Client: The target is coenzyme PQQ synthesis protein D (PqqD) from Shimia, possibly one domain of it: MKNVGYQNASLCWQAARECSVETNSKGAILTERACGTRHYLNATAAIVYLLCDKCHSTEDIAGFIAEQFSLENLPIDDVQGALDQLQAKGLIQRG

My starting nanobody, numbered sequentially along the chain, is: QVQLVESGGGLVQAGGSLRLSCAASGFTFITIATHWYRQAPGKEREWVAAISSVYGRTHYADSVKGRFTISRDNAKNTVYLQMNSLKPEDTAVYYCNVKEFDRERLSLSYWGQGTQVTVSA

Structure prediction before any mutation:
């Protein structure tokens, strides 16, 4: 049985760096506050990044996207791929 | 257009309690999360707590864990921050931040104007 109201914070994603975020129809541009480095994200990566706010696990992100885009299945593989890229860039981390 | 109004701040002695409210007005898209931040004079803004729209998950900064509780009343479009066992170092302006999803803009972020909390020794 699931534990209601509990969540291990280490399962949630968060930003690893302070960035300003500019969104547009094609995705997002992140600008690191500390060094001014810019990162260009496609639409999928941008949505995933915006949900990395200390409150959402990989499954939470996939569930949100499936609901908002009326997907029949959870896009776990696509979401994990976006998370892997963001993590490799040092933009996100586990909580 | 979403408007956020914080309330419930004030002057309280150490050990006391306050409950902050962040009331949203206007219809919005899909709420992703509501966060509380605080900022003391001369310091950078500090994240305090968050509540997610997915399963109602809550998270807290280590400095407030066990003392603060965030909750949401969907019928009133209001998020609360119950602050117990207040300390002088909790003195700050407290801001709520609401993040909403819009398929065409991707994300919309809203900030309130803040409410002052002052904790005296």
């Amino acid at each position: 049985m699931k534990n209601v109201g509990y969540q291990n914070a280490s399962l949630c994603w968060q930003a690893a760096r302070e960035c300003s975020v500019e969104t547009n129809s094609k995705g997002a541009i992140l600008t690191e506050r500390a060094c001014g480095t810019r990162h260009y994200l496609n639409a999928t990566a941008a949505i995933v990044y915006l949900l990395c706010d200390k409150c959402h696990s990989t499954e939470d992100i996939a569930g949100f996207i499936a609901e908002q885009f009326s997907l029949e299945n959870l896009p776990i593989d696509d979401v994990q791929g976006a998370l892997d890229q963001l993590q490799a860039k040092g933009l996100i981390q586990r909580g | 257009q979403v408007q956020l109004v914080e309330s419930g701040g004030g002057l309280v002695q150490a050990g006391g309690s306050l409950r902050l409210s962040c009331a949203a007005s206007g219809f919005t898209f899909i709420t992703i999360a509501t966060h509380w931040y605080r900022q003391a004079p001369g310091k950078e803004r500090e994240w305090v707590a968050a509540i997610s729209s997915v399963y109602g998950r809550t998270h807290y900064a280590d400095s407030v864990k066990g003392r603060f509780t965030i909750s949401r009343d969907n019928a009133k479009n209001t998020v609360y921050l119950q602050m117990n066992s207040l300390k002088p170092e909790d003195t700050a302006v407290y801001y709520c931040n609401v993040k909403e999803f819009d398929r065409e803009r991707l994300s919309l972020s809203y900030w309130g104007q803040g409410t002052q909390v002052t904790v005296s020794a």

How does it sit?

Consultant: It has no reliable placement on the target. All structures and outcomes here come from computation, not laboratory measurement. Each candidate is compared with the parent, the best design so far.

Client: The first candidate is S107P, in the binder's CDR3.

Consultant: S107 has no dependable contacts. Proline is predicted to impair binding, and the binder remains unplaced, so the reason is unclear.

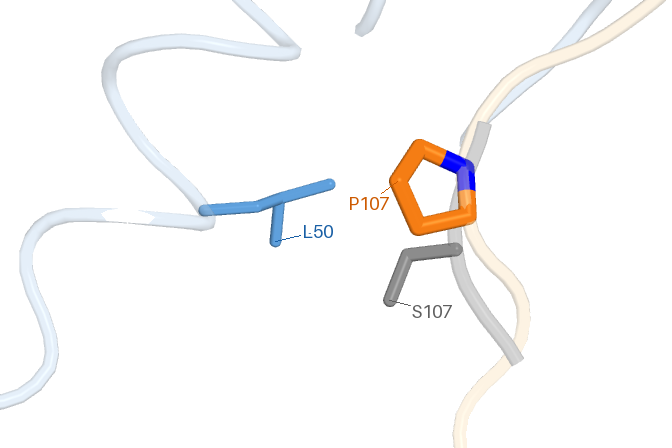
S107P near target L50, with the old side chain gray, the new one orange and target residues blue. These views use one predicted model apiece and draw its polar contacts as dashes; the text counts only contacts that most of the models share.

Client: What about R103W, in the same loop?

Consultant: R103 has no established partner either. Computed binding goes down, and the large aromatic ring brings no settled pose.

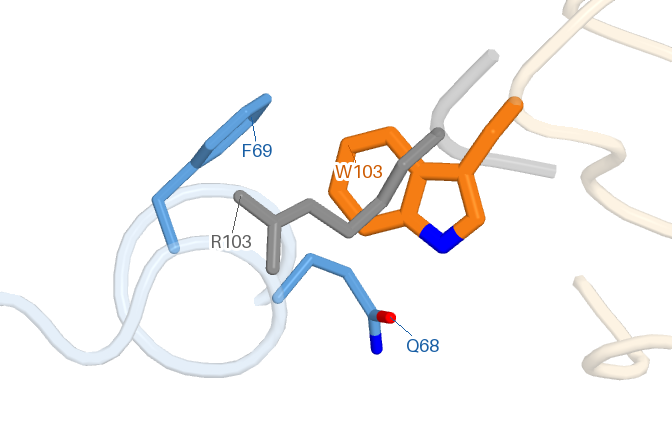
R103W with target Q68 and F69.

Client: And R57V, in CDR2?

Consultant: The arginine's contacts are unknown. Swapping it for a small hydrophobic residue is predicted to be harmful, with no trustworthy interface to explain why.

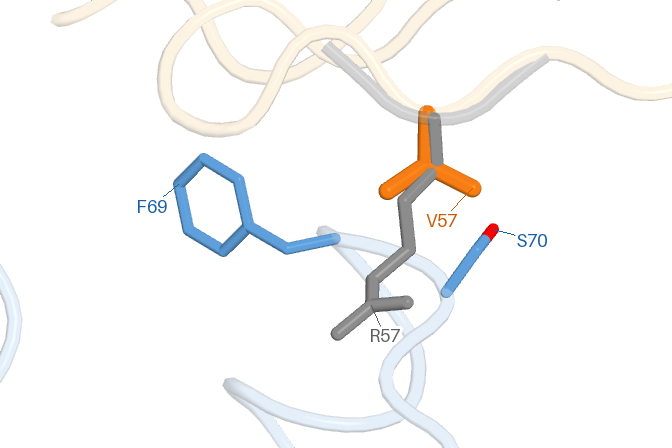
R57V with target F69 and S70, the old binder overlaid on the new pose.

Client: Suppose I combine I51T, S52H and R57Y in CDR2 with L106Y in CDR3.

Consultant: None of the old residues has a defined contact. The set is predicted to impair binding. Placement stays uncertain, and no single edit can be blamed.

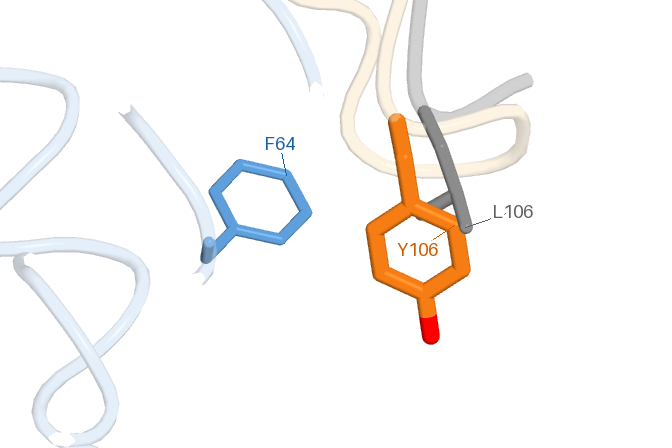
L106Y with target F64, the old binder overlaid on the new pose.

Client: How does F101H, in CDR3, fare?

Consultant: What F101 touches is unresolved. Computed binding falls with the more polar ring, again without a credible pose.

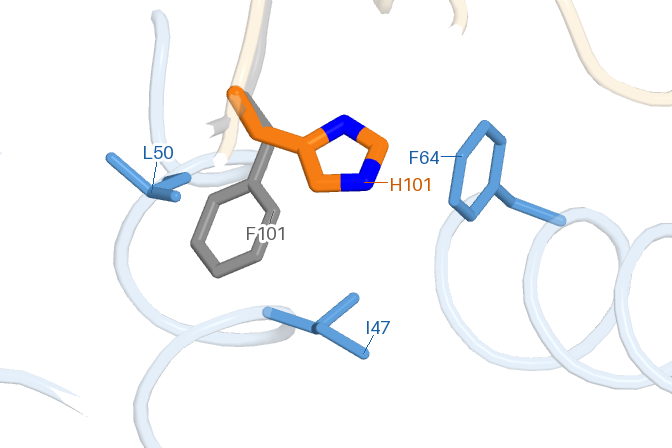
F101H with target I47, L50 and F64, the old binder overlaid on the new pose.

Client: Next is I32G, in CDR1.

Consultant: I32 has no assignable contacts. The edit is predicted to improve binding, so this becomes the parent. A pose emerges, with G32 grazing target F64. That contact explains little; losing the side chain may let the loop settle.

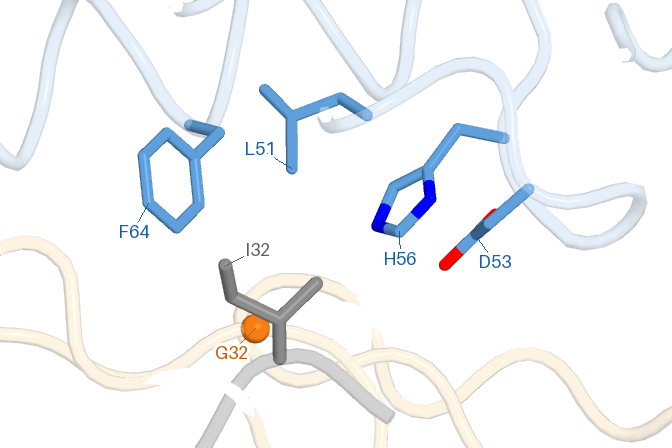
I32G with target L51, D53, H56 and F64.

Client: What does L106Y do alone on this parent?

Consultant: L106 rests against target T23, G27 and I47. Computed binding drops sharply, and the pose becomes unreliable. Tyrosine may be too bulky for this arrangement.

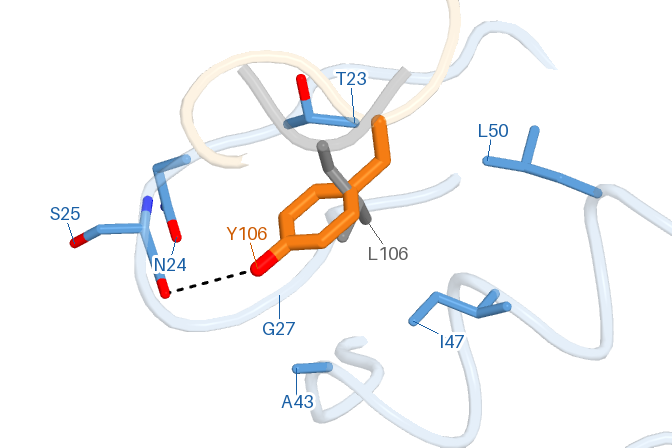
L106Y with target T23, N24, G27, I47 and their neighbors.

Client: And I30T, in CDR1?

Consultant: I30 lies against target F64, E67 and Q68. Threonine is predicted to be very harmful. The binder loses its placement, perhaps because this pose depends on isoleucine's larger nonpolar surface.

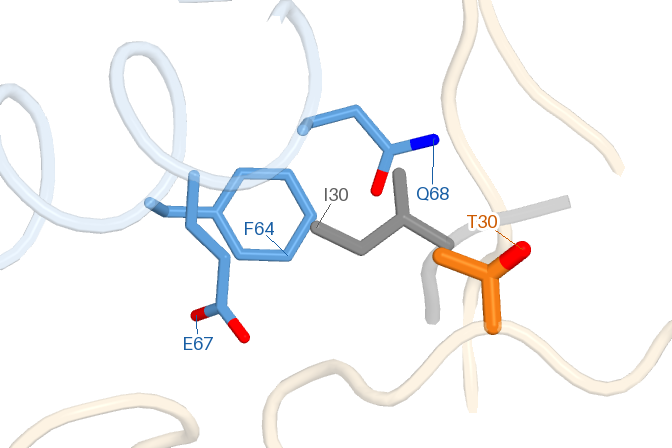
I30T with target F64, E67 and Q68.

Client: Consider H35R, G56I, F101V and L106F, spanning all three CDRs.

Consultant: H35 hydrogen-bonds to target D53, and G56 skims the target's N-terminus. F101 contacts target I47, L50, L51 and F64, while L106 meets T23, G27 and I47. Together the edits are predicted to impair binding greatly. No firm pose survives; disturbed hydrophobic packing is one possible cause among several.

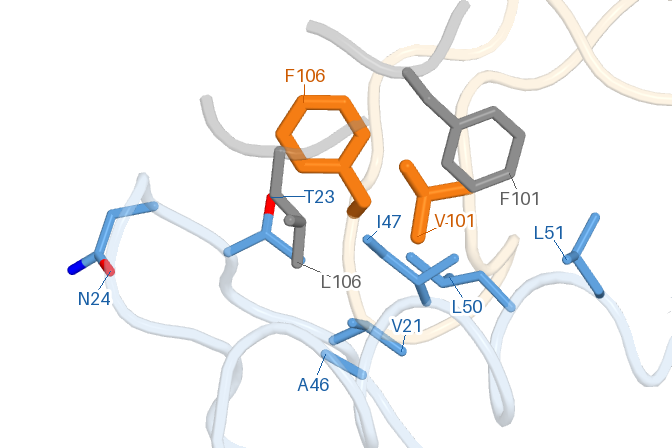
L106F and F101V with target residues including T23, I47, L50 and L51, the variant overlaid on the earlier pose.

Client: What about T31P, in CDR1?

Consultant: T31 only brushes target F64. Computed binding goes down, and the placement turns uncertain. With so little contact at stake, proline's backbone restriction may be responsible.

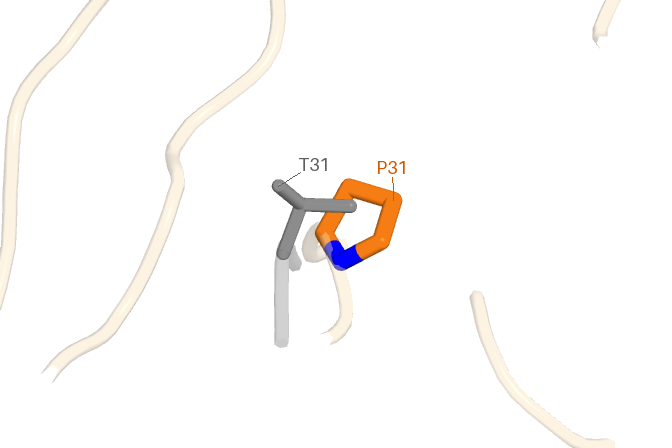
T31P, with no target residue close enough to draw.

Client: Now take T31R, R57E, H59F and L106A together.

Consultant: T31 and L106 sit as before. In CDR2, R57 hydrogen-bonds to target Q7 and forms salt bridges with E59 and D60, while H59 hydrogen-bonds to the target's C55 backbone. Computed binding falls steeply, leaving no dependable pose. Glutamate facing acidic residues could contribute, but its effect isn't isolated.

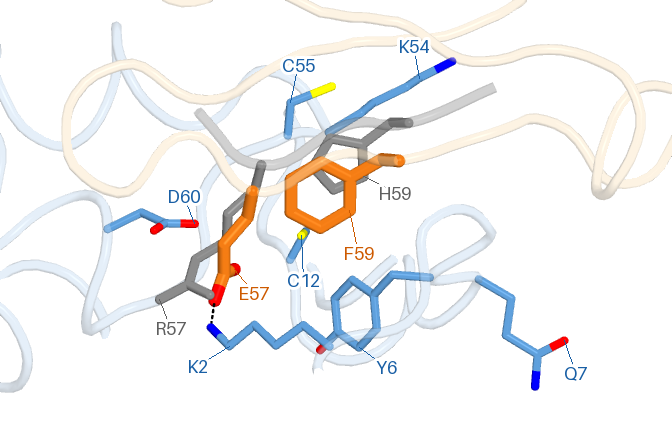
R57E and H59F with target residues including Q7, C55 and D60.

Client: How about K99R, in CDR3?

Consultant: K99 makes marginal contact with target L50. Arginine is predicted to be helpful and is carried forward. It packs more fully against L50, so the gain probably reflects reach and surface, since the charge is unchanged.

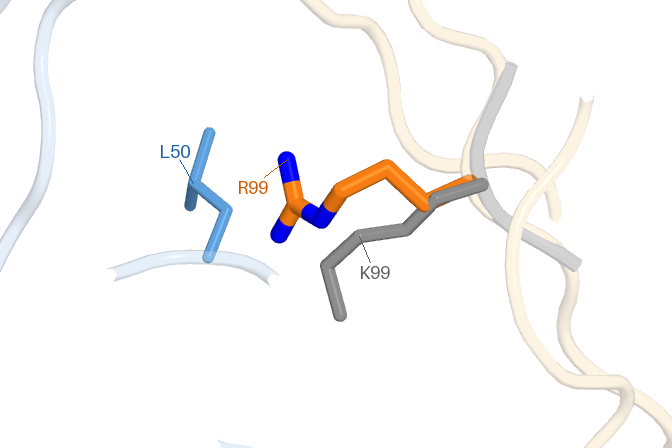
K99R with target L50.

Client: Then G32I and A33S in CDR1, with R99T and L106Y in CDR3?

Consultant: G32 grazes target F64, and A33 lightly touches D53, C55 and H56. R99 leans on target L50, and L106 on T23, G27, A43 and I47. Computed binding goes up, making this the parent.

The pose shifts. The restored I32 packs against target L51 and F64, S33 hydrogen-bonds to D53, and T99 has no consistent contact. Y106 adds target A46 and L50, plus hydrogen bonds to the N24 and G27 backbones. Elsewhere, binder H35 switches its bond to D53's backbone, framework W47 meets target K54, and I30 loses its packing on E67 and Q68. No edit earns sole credit, though the shift may make room for the tyrosine.

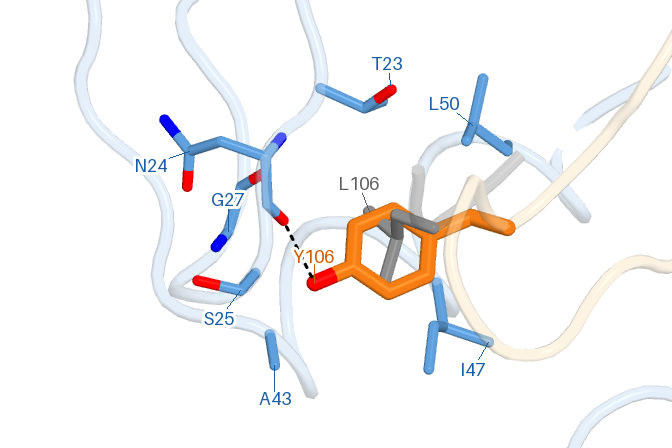
L106Y with target T23, N24, G27, A43, I47 and their neighbors.

Client: What does R57V do in this setting?

Consultant: R57 now lies against target C12 and C55 and forms a salt bridge with D60. Valine is predicted to impair binding severely. The pose is no longer reliable, plausibly because valine offers D60 no polar partner.

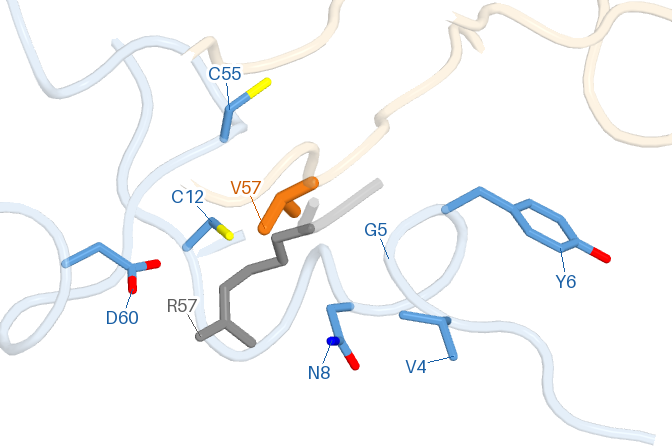
R57V with target residues including C12, C55 and D60.

Client: And I30T on this parent?

Consultant: I30 now has only faint contact with target F64 and Q68. The edit is predicted to improve binding and joins the parent. T30 packs against F64 and hydrogen-bonds to Q68, although binder S52 leaves target C55 and Y106 loses its G27 bond. The shifted pose apparently rewards a hydroxyl where the earlier one favored nonpolar bulk.

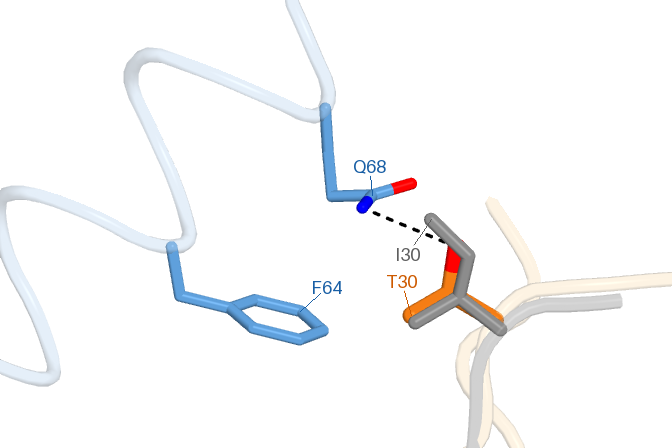
I30T with target F64 and Q68.

Client: Take Y55Q, R57T and T58K in CDR2, with F101L.

Consultant: Y55 packs against target H56, D60 and F64, hydrogen-bonding to the D60 and F64 backbones. R57 pairs with D60, T58 has no steady partner, and F101 meets target F64, Q68 and F69. Computed binding drops a long way, and the placement becomes doubtful. Losing the aromatic rings and salt bridge could explain it, but their shares can't be separated.

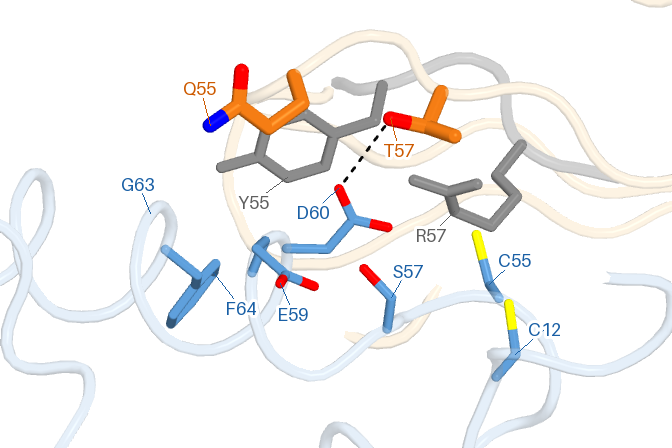
Y55Q and R57T with target residues including C55, D60 and F64.

Client: What about S33G?

Consultant: S33 hydrogen-bonds to target D53. Glycine is predicted to be very harmful, and no clear pose remains. It removes the hydroxyl and adds flexibility, and either may matter.

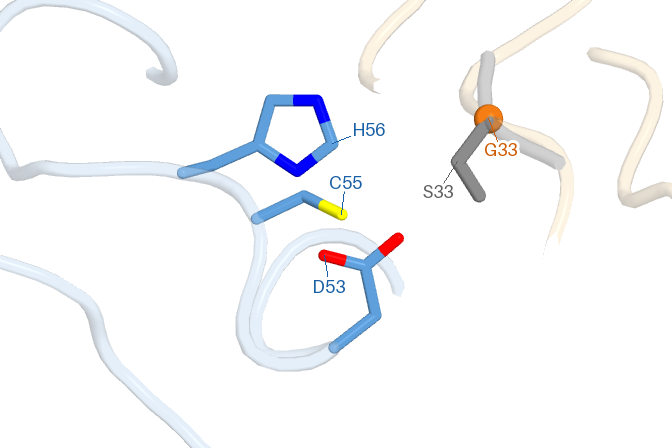
S33G with target D53, C55 and H56.

Client: And R57N?

Consultant: R57 still contacts target C12 and C55 and pairs with D60. Asparagine is predicted to be harmless, with binding about level, so the parent stays. N57 hydrogen-bonds to target D60 and the C55 backbone and packs against Q7 and C55, while binder S52 regains C55. Given the valine result, hydrogen bonding seems to matter more here than positive charge.

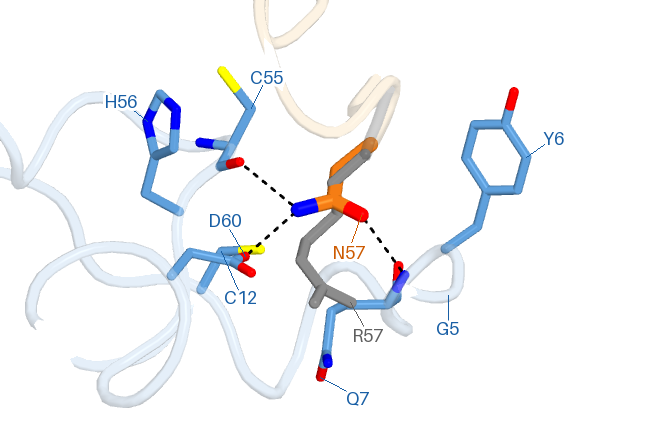
R57N with target residues including Q7, C55 and D60.

Client: Which design comes out best overall?

Consultant: The current parent, which differs from the start by I30T, A33S, K99T and L106Y. It has a confidently modelled interface and far better predicted binding: QVQLVESGGGLVQAGGSLRLSCAASGFTFTTISTHWYRQAPGKEREWVAAISSVYGRTHYADSVKGRFTISRDNAKNTVYLQMNSLKPEDTAVYYCNVTEFDRERYSLSYWGQGTQVTVSA

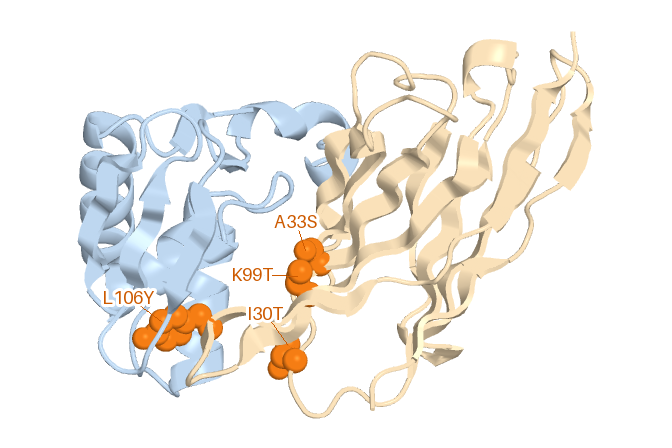
The final complex, with the target pale blue, the binder pale orange and side chains that differ from the start as orange spheres.

Client: So what does this target want from a binder?

Consultant: The predictions favor hydrophobic and aromatic side chains against its helices. Binder I32, V54, Y55 and F101 gather around target F64, while Y106 covers A43, A46, I47 and L50 and bonds to the N24 backbone. Most of that support comes from modelled contacts or combined edits.

They also favor polar partners alongside: binder S33 and H35 for target D53, T30 for Q68, and arginine or asparagine at binder position 57 for D60. Binder W47, S52 and H59 help cover the target's loop from K54 to H56.

In this pose they argue against glycine at binder position 33, valine at 57, and replacing Y55, R57, T58 and F101 together as in that candidate. They also warn against judging an edit apart from its parent: T30 and Y106 are each predicted to be very harmful in the earlier pose, yet both belong to the best design.